# Side-chain replacements in a minibinder for a CopG family protein

The target is a ribbon-helix-helix protein of the CopG family, from unclassified Euryarchaeota.

Target sequence: MDTVKSLRLPDDLLKSVRYLAKRERLDESTAIRQLLALGTAEYAVRLYREGKITLNEAAELASVAPREMIDILLDHGVKGNITVSQARKALEYVLEAQASSHKTIHT

Starting binder sequence: SEENEDSDLTPEQALSFFVRAARAYRRYKNAGSVPPDFAESGESAEEYLEELEAGAPPDPDKLSFALQALQ

Structure prediction before any mutation:
């Protein structure tokens, strides 16, 4: 269930909301939510660049799937530099899940 | 030579690690047992693996990000 919030918007922001709503044929509530989605995506990219959150945390913050967050990061020119240690941990995580599945099946 | 745990991935290493992880996820999923908290990142990895199998050129940054999503 959504929470109701009351906000005082500066006239310039309200004009931007109404412009988007008219252009995209949305009600103002939906236009605000779309603008917030753009803002949270930009914020997620910033925190990721600063090393403050992981890729999956950035995707959660932006309310998108990991695949979409990857496209957002690439569009912002963010490099996907990781170490061999980080890559090995990712592989081991998947391999451990697979091993647990086989063991559970045969119990 | 020998892999340095602190070194950045080369494009070839990124491809190797990613393909191994995504294939392992595919086998795990095909066995019918995927934990919910793993499913979104695993599905994203499998989608990219399918693109690569269809002939898409590998992108080292995308490979590294897709691999990070599995952590």
């Amino acid at each position: 269930m959504d929470t109701v919030k009351s906000l005082r918007l500066p006239d310039d922001l309200l004009k931007s909301v109404r412009y988007l709503a008219k252009r995209e044929r949305l009600d103002e509530s939906t236009a605000i939510r779309q603008l917030l989605a753009l803002g949270t995506a930009e914020y997620a990219v910033r925190l990721y660049r600063e090393g403050k959150i992981t890729l999956n945390e950035a995707a959660e913050l932006a309310s998108v799937a990991p695949r979409e967050m990857i496209d957002i990061l690439l569009d912002h020119g963010v490099k996907g530099n990781i170490t061999v240690s980080q890559a090995r941990k990712a592989l081991e995580y998947v391999l451990e899940a697979q091993a647990s599945s086989h063991k559970t099946i045969h119990t | 030579s020998e892999e340095n745990e602190d070194s950045d991935l080369t494009p070839e290493q990124a491809l190797s690690f990613f393909v191994r992880a995504a294939r392992a996820y595919r086998r795990y999923k095909n066995a019918g047992s995927v934990p919910p908290d793993f499913a979104e990142s695993g599905e994203s990895a499998e989608e990219y693996l399918e693109e690569l199998e269809a002939g898409a050129p590998p992108d080292p940054d995308k490979l590294s990000f897709a691999l990070q999503a599995l952590q």

All structures and binding outcomes here are computed predictions, with no experiment behind them.

## Round 1: L9->T

Q: Is L9->T predicted to give the target a stronger partner than the reference (the best design so far, here the starting binder)?

A: No, a far weaker one. Binder L9 sits in a loop, hydrogen bonding backbone to backbone with target I82 and nestling against I82, V84 and A87. With threonine, no reliable bound arrangement emerges, suggesting that a small polar side chain suits this nonpolar patch poorly.

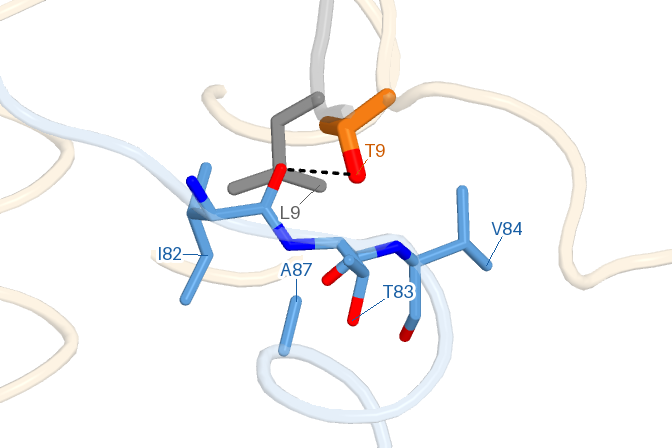
L9->T beside target I82, V84 and A87, with the old side chain gray, the new one orange and target residues blue. Throughout, dashed lines are the polar contacts of just the one model drawn; the description keeps to bonds found in a majority of the models.

## Round 2: F65->I

Q: If F65->I is the only difference from the reference, does predicted binding remain the same?

A: No, it drops sharply. From binder helix 3, F65 reaches target Y48, I70, L73, L74, V78, K79 and G80. The isoleucine variant cannot be placed with confidence, perhaps because this largely hydrophobic pocket needs a broad, flat ring.

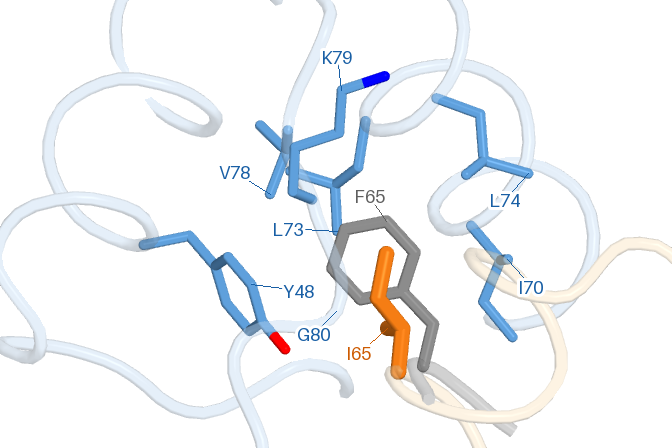
F65->I among target Y48, I70, L73, L74 and V78.

## Round 3: S7->M

Q: Is the S7->M variant expected to bind less well than the reference?

A: Yes, less well. At this binder loop position, serine and methionine both make a backbone hydrogen bond with target V84, so the contacts do not explain the loss.

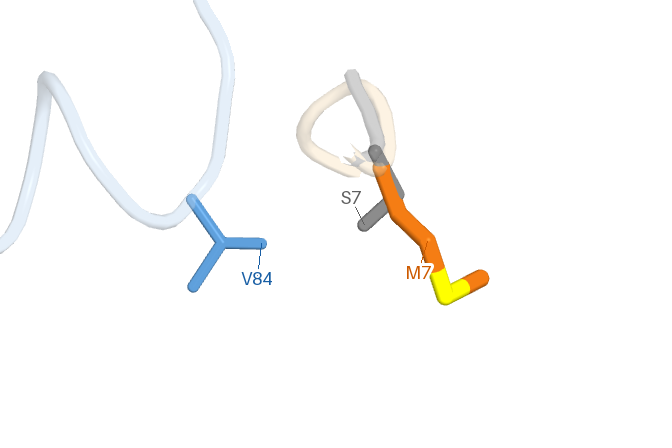
S7->M next to target V84.

## Round 4: D61->V

Q: Does D61->V make a stronger predicted partner than the reference?

A: No, a much weaker one. D61, in binder helix 3, forms a salt bridge with target K79 and a hydrogen bond to the backbone of G80. Valine's side chain can do neither, which may be why the model finds no convincing complex.

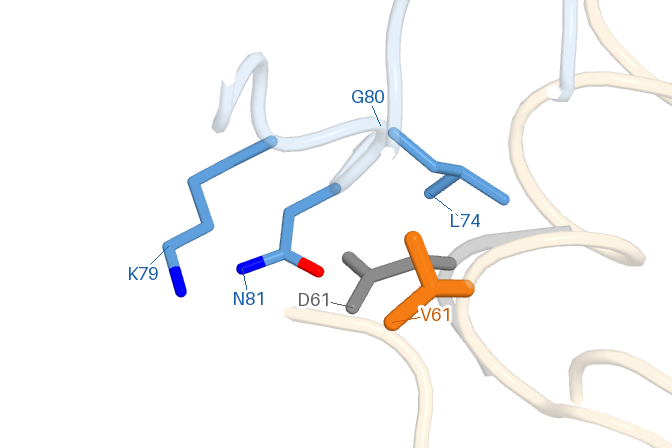
D61->V near target K79 and G80.

## Round 5: Q68->I

Q: With Q68->I as the sole replacement, does computed binding stay level with the reference?

A: Yes, roughly, and the reference stays. Q68, in binder helix 3, hydrogen bonds to target Y48 and touches I82. Isoleucine gives up that bond but meets target L55, G80 and I82, while binder D61 and K62 lose contacts. The gains and losses plausibly cancel.

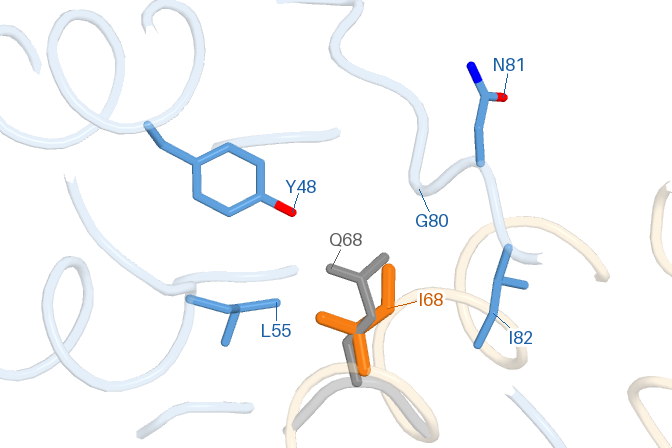
Q68->I with target Y48, L55, G80 and I82.

## Round 6: D8->L

Q: Does the D8->L variant bind less well than the reference in the prediction?

A: No, it is predicted to bind better and becomes the reference. Binder loop residue D8 only grazes target I82 and T83, whereas leucine rests against N81 and I82. An uncharged, hydrophobic side chain probably settles more easily on this stretch.

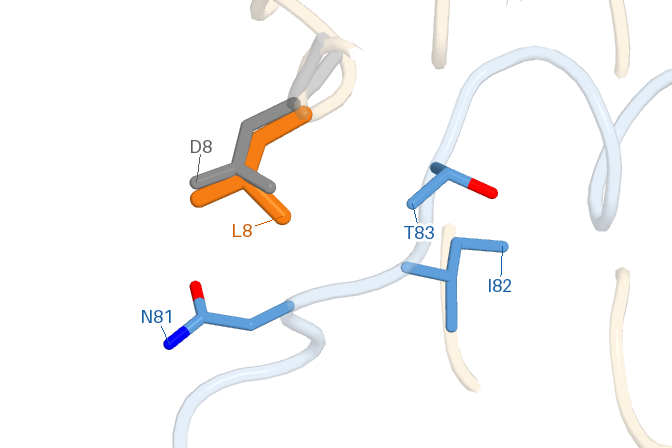
D8->L alongside target N81, I82 and T83.

## Round 7: F38->L

Q: Should we expect F38->L to give the target a stronger partner than the reference?

A: Yes, a stronger one in the model, so it is carried forward with L8. Both residues touch target Y93 and V94 from binder helix 2. Elsewhere, binder Y28 gains contact with target V94 and hydrogen bonds to the backbones of V94 and L95. The smaller leucine may let neighboring parts of the binder settle closer.

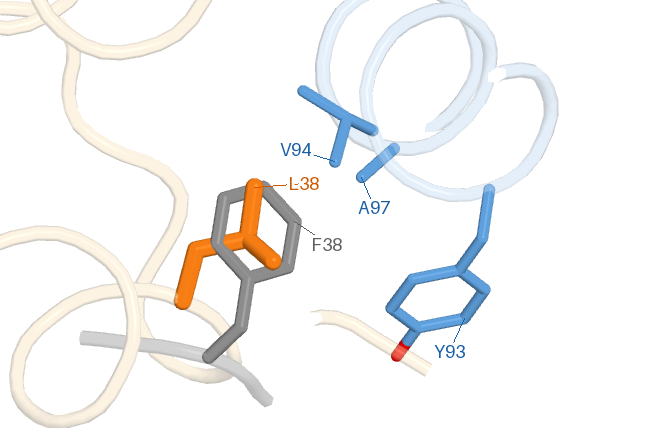
F38->L facing target Y93, V94 and A97.

## Round 8: F65->E

Q: If only F65->E separates a variant from the reference, is modelled binding unchanged?

A: No, it falls steeply. The binder's ring fills the pocket around target I70, L73 and L74, now also reaching L55. Glutamate leaves no dependable binding mode, probably because burying a charge among these residues is costly.

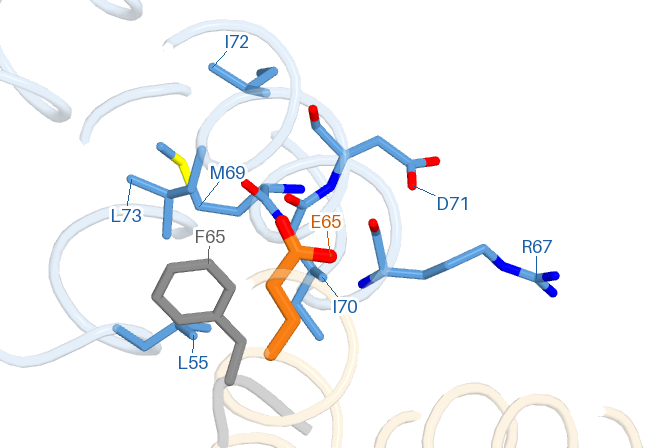
F65->E laid onto the earlier design's pose, near target L55, I70 and L73.

## Round 9: S33->Y + L38->I + L67->V

Q: Is the S33->Y + L38->I + L67->V variant predicted to bind less well than the reference?

A: Yes, far less well. Binder loop position 33, previously without a steady partner, gains target S101. Binder I38 keeps target Y93 but loses V94, and position 67 in helix 3 shifts from target A90 to I82 and A87. Branching near the backbone may suit these helical sites poorly, but no replacement can be blamed individually.

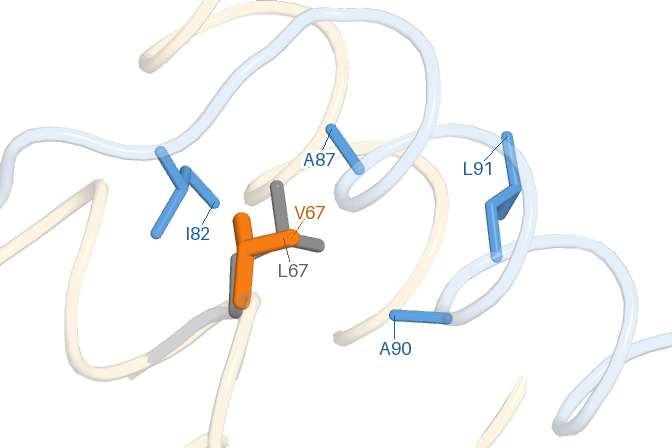
L67->V among target I82, A87, A90 and L91.

## Round 10: F17->D + S33->F + Q68->S

Q: Does F17->D + S33->F + Q68->S yield a stronger computed partner than the reference?

A: No, a far weaker one, with no trustworthy placement. In the reference, F17 of binder helix 1 lies against target V84, A87, R88 and L91. Binder Q68 hydrogen bonds to target Y48, and binder S33 has no lasting contact. A charge on F17's mostly nonpolar patch is a likely culprit, though this round does not isolate it.

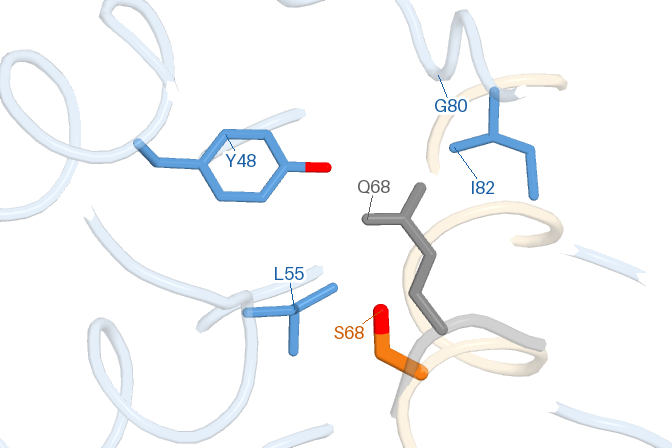
Q68->S laid onto the earlier design's pose, with target Y48, L55 and I82.

## Round 11: R20->V + L67->Y + Q71->L

Q: Does R20->V + L67->Y + Q71->L leave predicted binding where the reference has it?

A: No, it decreases greatly. In the reference, R20 of binder helix 1 touches target L91, binder L67 meets target A90, and the binder's terminal Q71 only skims the surface. The variant's position on the target is uncertain. Tyrosine might crowd the space by A90, but the effects cannot be separated.

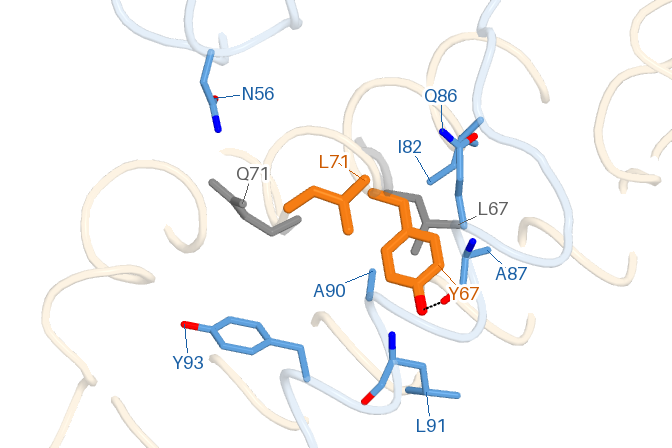
L67->Y + Q71->L near target N56, I82, A87, A90 and Y93.

## Round 12: S7->E + Y28->Q + F65->Y

Q: Is modelled binding poorer with S7->E + Y28->Q + F65->Y than with the reference?

A: Yes, much poorer. Binder E7 keeps the backbone bond to target V84, while Q28 in binder helix 1 loses tyrosine's bonds to target V94 and L95. Binder Y65 stays in the pocket and hydrogen bonds to the backbones of target V78 and K79, but salt bridges from binder E47 to target R67 and binder D61 to target K79 disappear. Whichever replacement is responsible, new hydrogen bonds do not guarantee a gain.

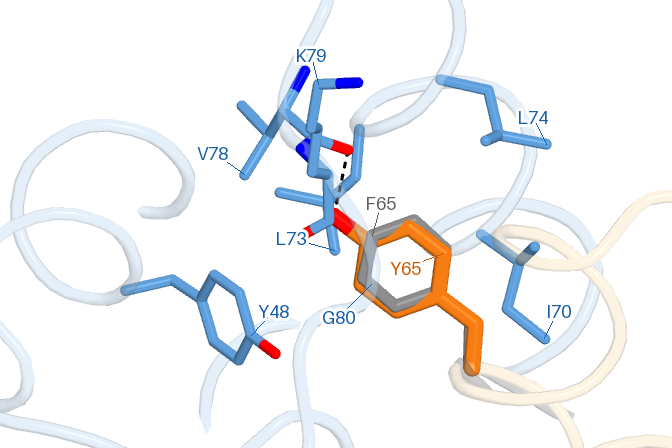
F65->Y surrounded by target Y48, I70, L74, V78 and K79.

## Round 13: E5->Q + Y28->I + A45->L

Q: Is E5->Q + Y28->I + A45->L predicted to offer the target a stronger partner than the reference?

A: Yes, and this variant becomes the reference. Binder loop residue Q5 keeps the backbone bond to target S85 but loses the salt bridge with R88. Binder I28 rests on target A97 and Q98, and L45 in binder helix 2 newly brushes target V94. Binder E47 and Y48 gain packing against target R67, the latter also against target I70, though binder P35 and L38 lose contacts. Better overall packing may explain the result, and the credit belongs to the set.

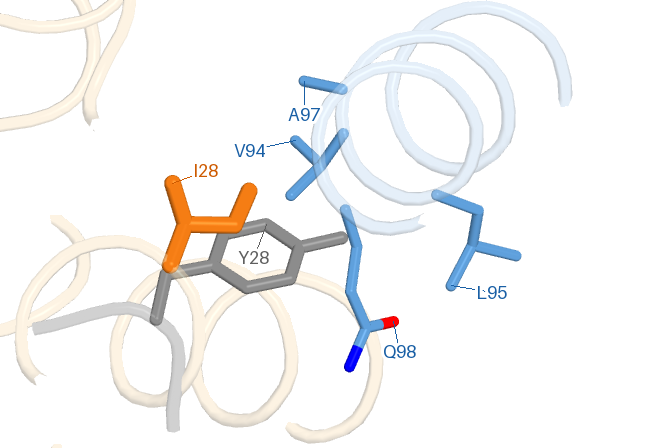
Y28->I beside target V94, L95, A97 and Q98.

## Round 14: F17->Q

Q: If F17->Q is the only departure from the reference, does expected binding hold steady?

A: No, it declines sharply. Glutamine makes only glancing contact with target A87 and L91, where the ring lies against these and V84 and R88. Binder Y48 also loses target R67 and I70. This patch appears to need a large hydrophobic side chain, consistent with round 10.

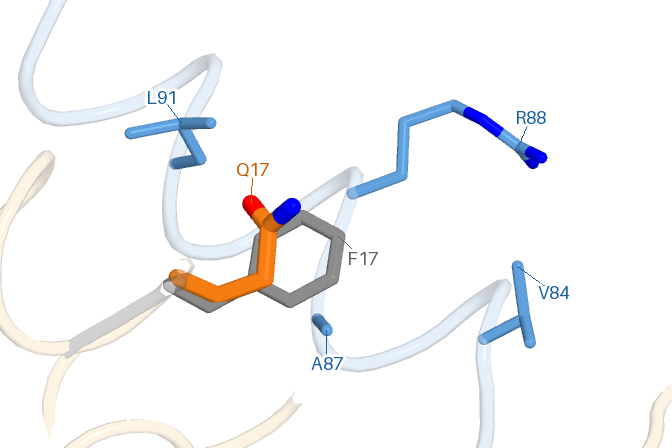
F17->Q opposite target V84, A87, R88 and L91.

## Round 15: E40->D

Q: Is the E40->D variant computed to bind less well than the reference?

A: No, about as well, and the reference keeps E40. From binder helix 2, glutamate reaches target A65 and P66, while the shorter aspartate makes no consistent contact. Those contacts may matter little, or a new one between binder R27 and target Q98 may compensate.

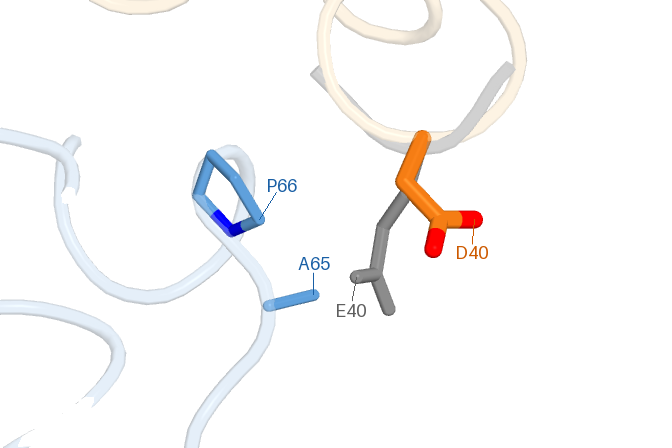
E40->D near target A65 and P66.

## Round 16: I28->V

Q: Does I28->V give the target a stronger modelled partner than the reference?

A: No, a roughly equivalent one, so I28 stays. Both side chains touch target A97 and Q98, with a few contacts shifting elsewhere. Isoleucine's extra carbon seems dispensable.

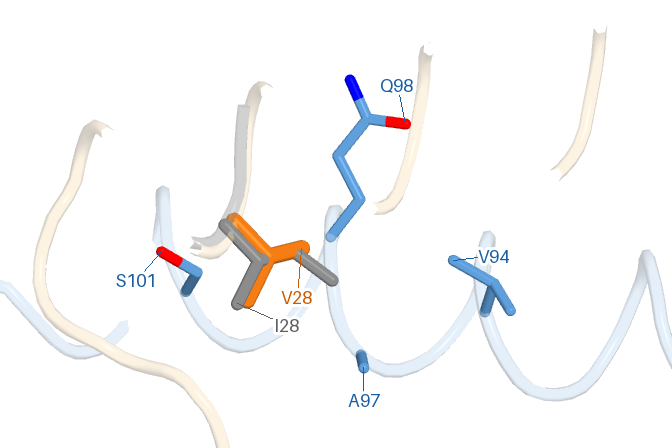
I28->V next to target A97 and Q98.

## Round 17: K62->Y

Q: With K62->Y alone, does predicted binding match the reference?

A: No, it decreases. K62 in binder helix 3 leans on target L74, and tyrosine adds I70. However, binder Y48 loses target R67 and I70, and binder F65 loses target L55. The new ring may displace more useful neighbors.

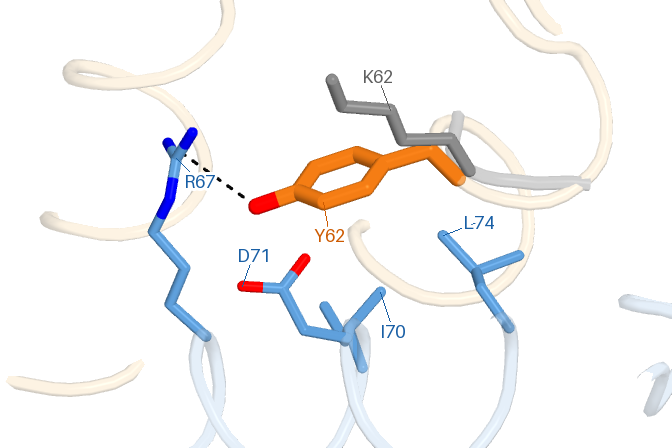
K62->Y with target R67, I70, D71 and L74.

## Round 18: E47->R

Q: Is the E47->R variant expected to bind less well than the reference?

A: No, about equally well, and the reference is unchanged. E47 in binder helix 2 forms a salt bridge with target R67. Arginine still touches R67 but brings like charges together. Binder E43 takes up a salt bridge with R67, which may offset the cost.

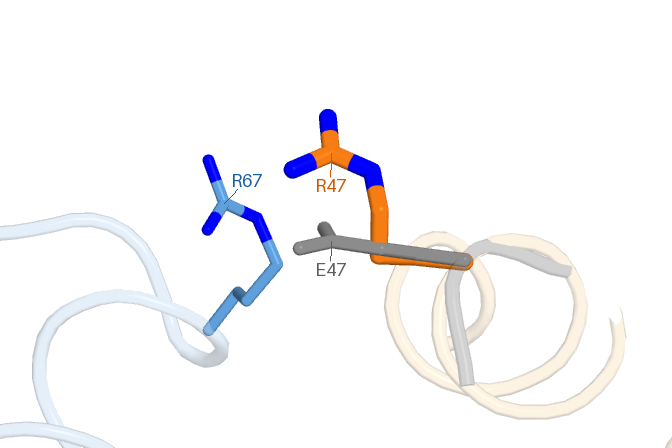
E47->R beside target R67.

## The resulting design

The best design overall is that of round 13. It carries E5->Q + D8->L + Y28->I + F38->L + A45->L and is predicted to bind far better than the start, with a confidently modelled interface.

Final binder sequence: SEENQDSLLTPEQALSFFVRAARAYRRIKNAGSVPPDLAESGESLEEYLEELEAGAPPDPDKLSFALQALQ

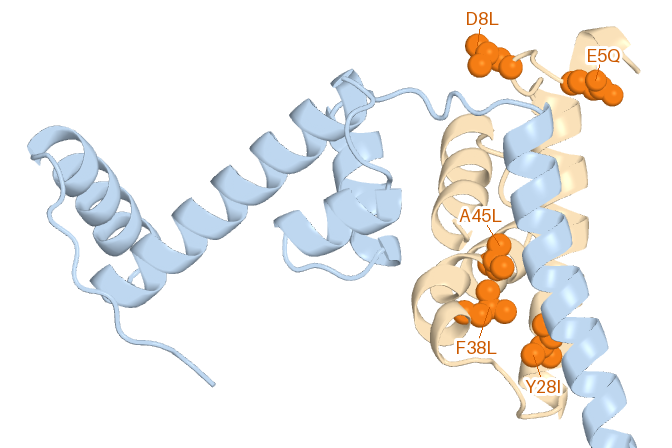
The whole final complex, with the target pale blue, the binder pale orange and side chains that differ from the start as orange spheres.

## What this target wants from a binder

The predictions favor hydrophobic anchors: phenylalanine at binder position 65 for the pocket around target I70, L73 and L74, phenylalanine at 17 against target V84, A87 and L91, and leucine at 9 against target I82 and V84. They also favor aspartate at binder 61, paired with target K79 and the G80 backbone. The preferred design keeps backbone hydrogen bonds from binder positions 5, 7 and 9 to target S85, V84 and I82.

Around this core, the predictions favor leucine at binder positions 8 and 38, and Q5, I28 and L45 as a group. Binder positions 28, 40, 47 and 68 each tolerate the single replacement tried there.

They disfavor polar or charged substitutes for the hydrophobic anchors, as well as isoleucine at binder 65, valine at 61, methionine at 7 and tyrosine at 62.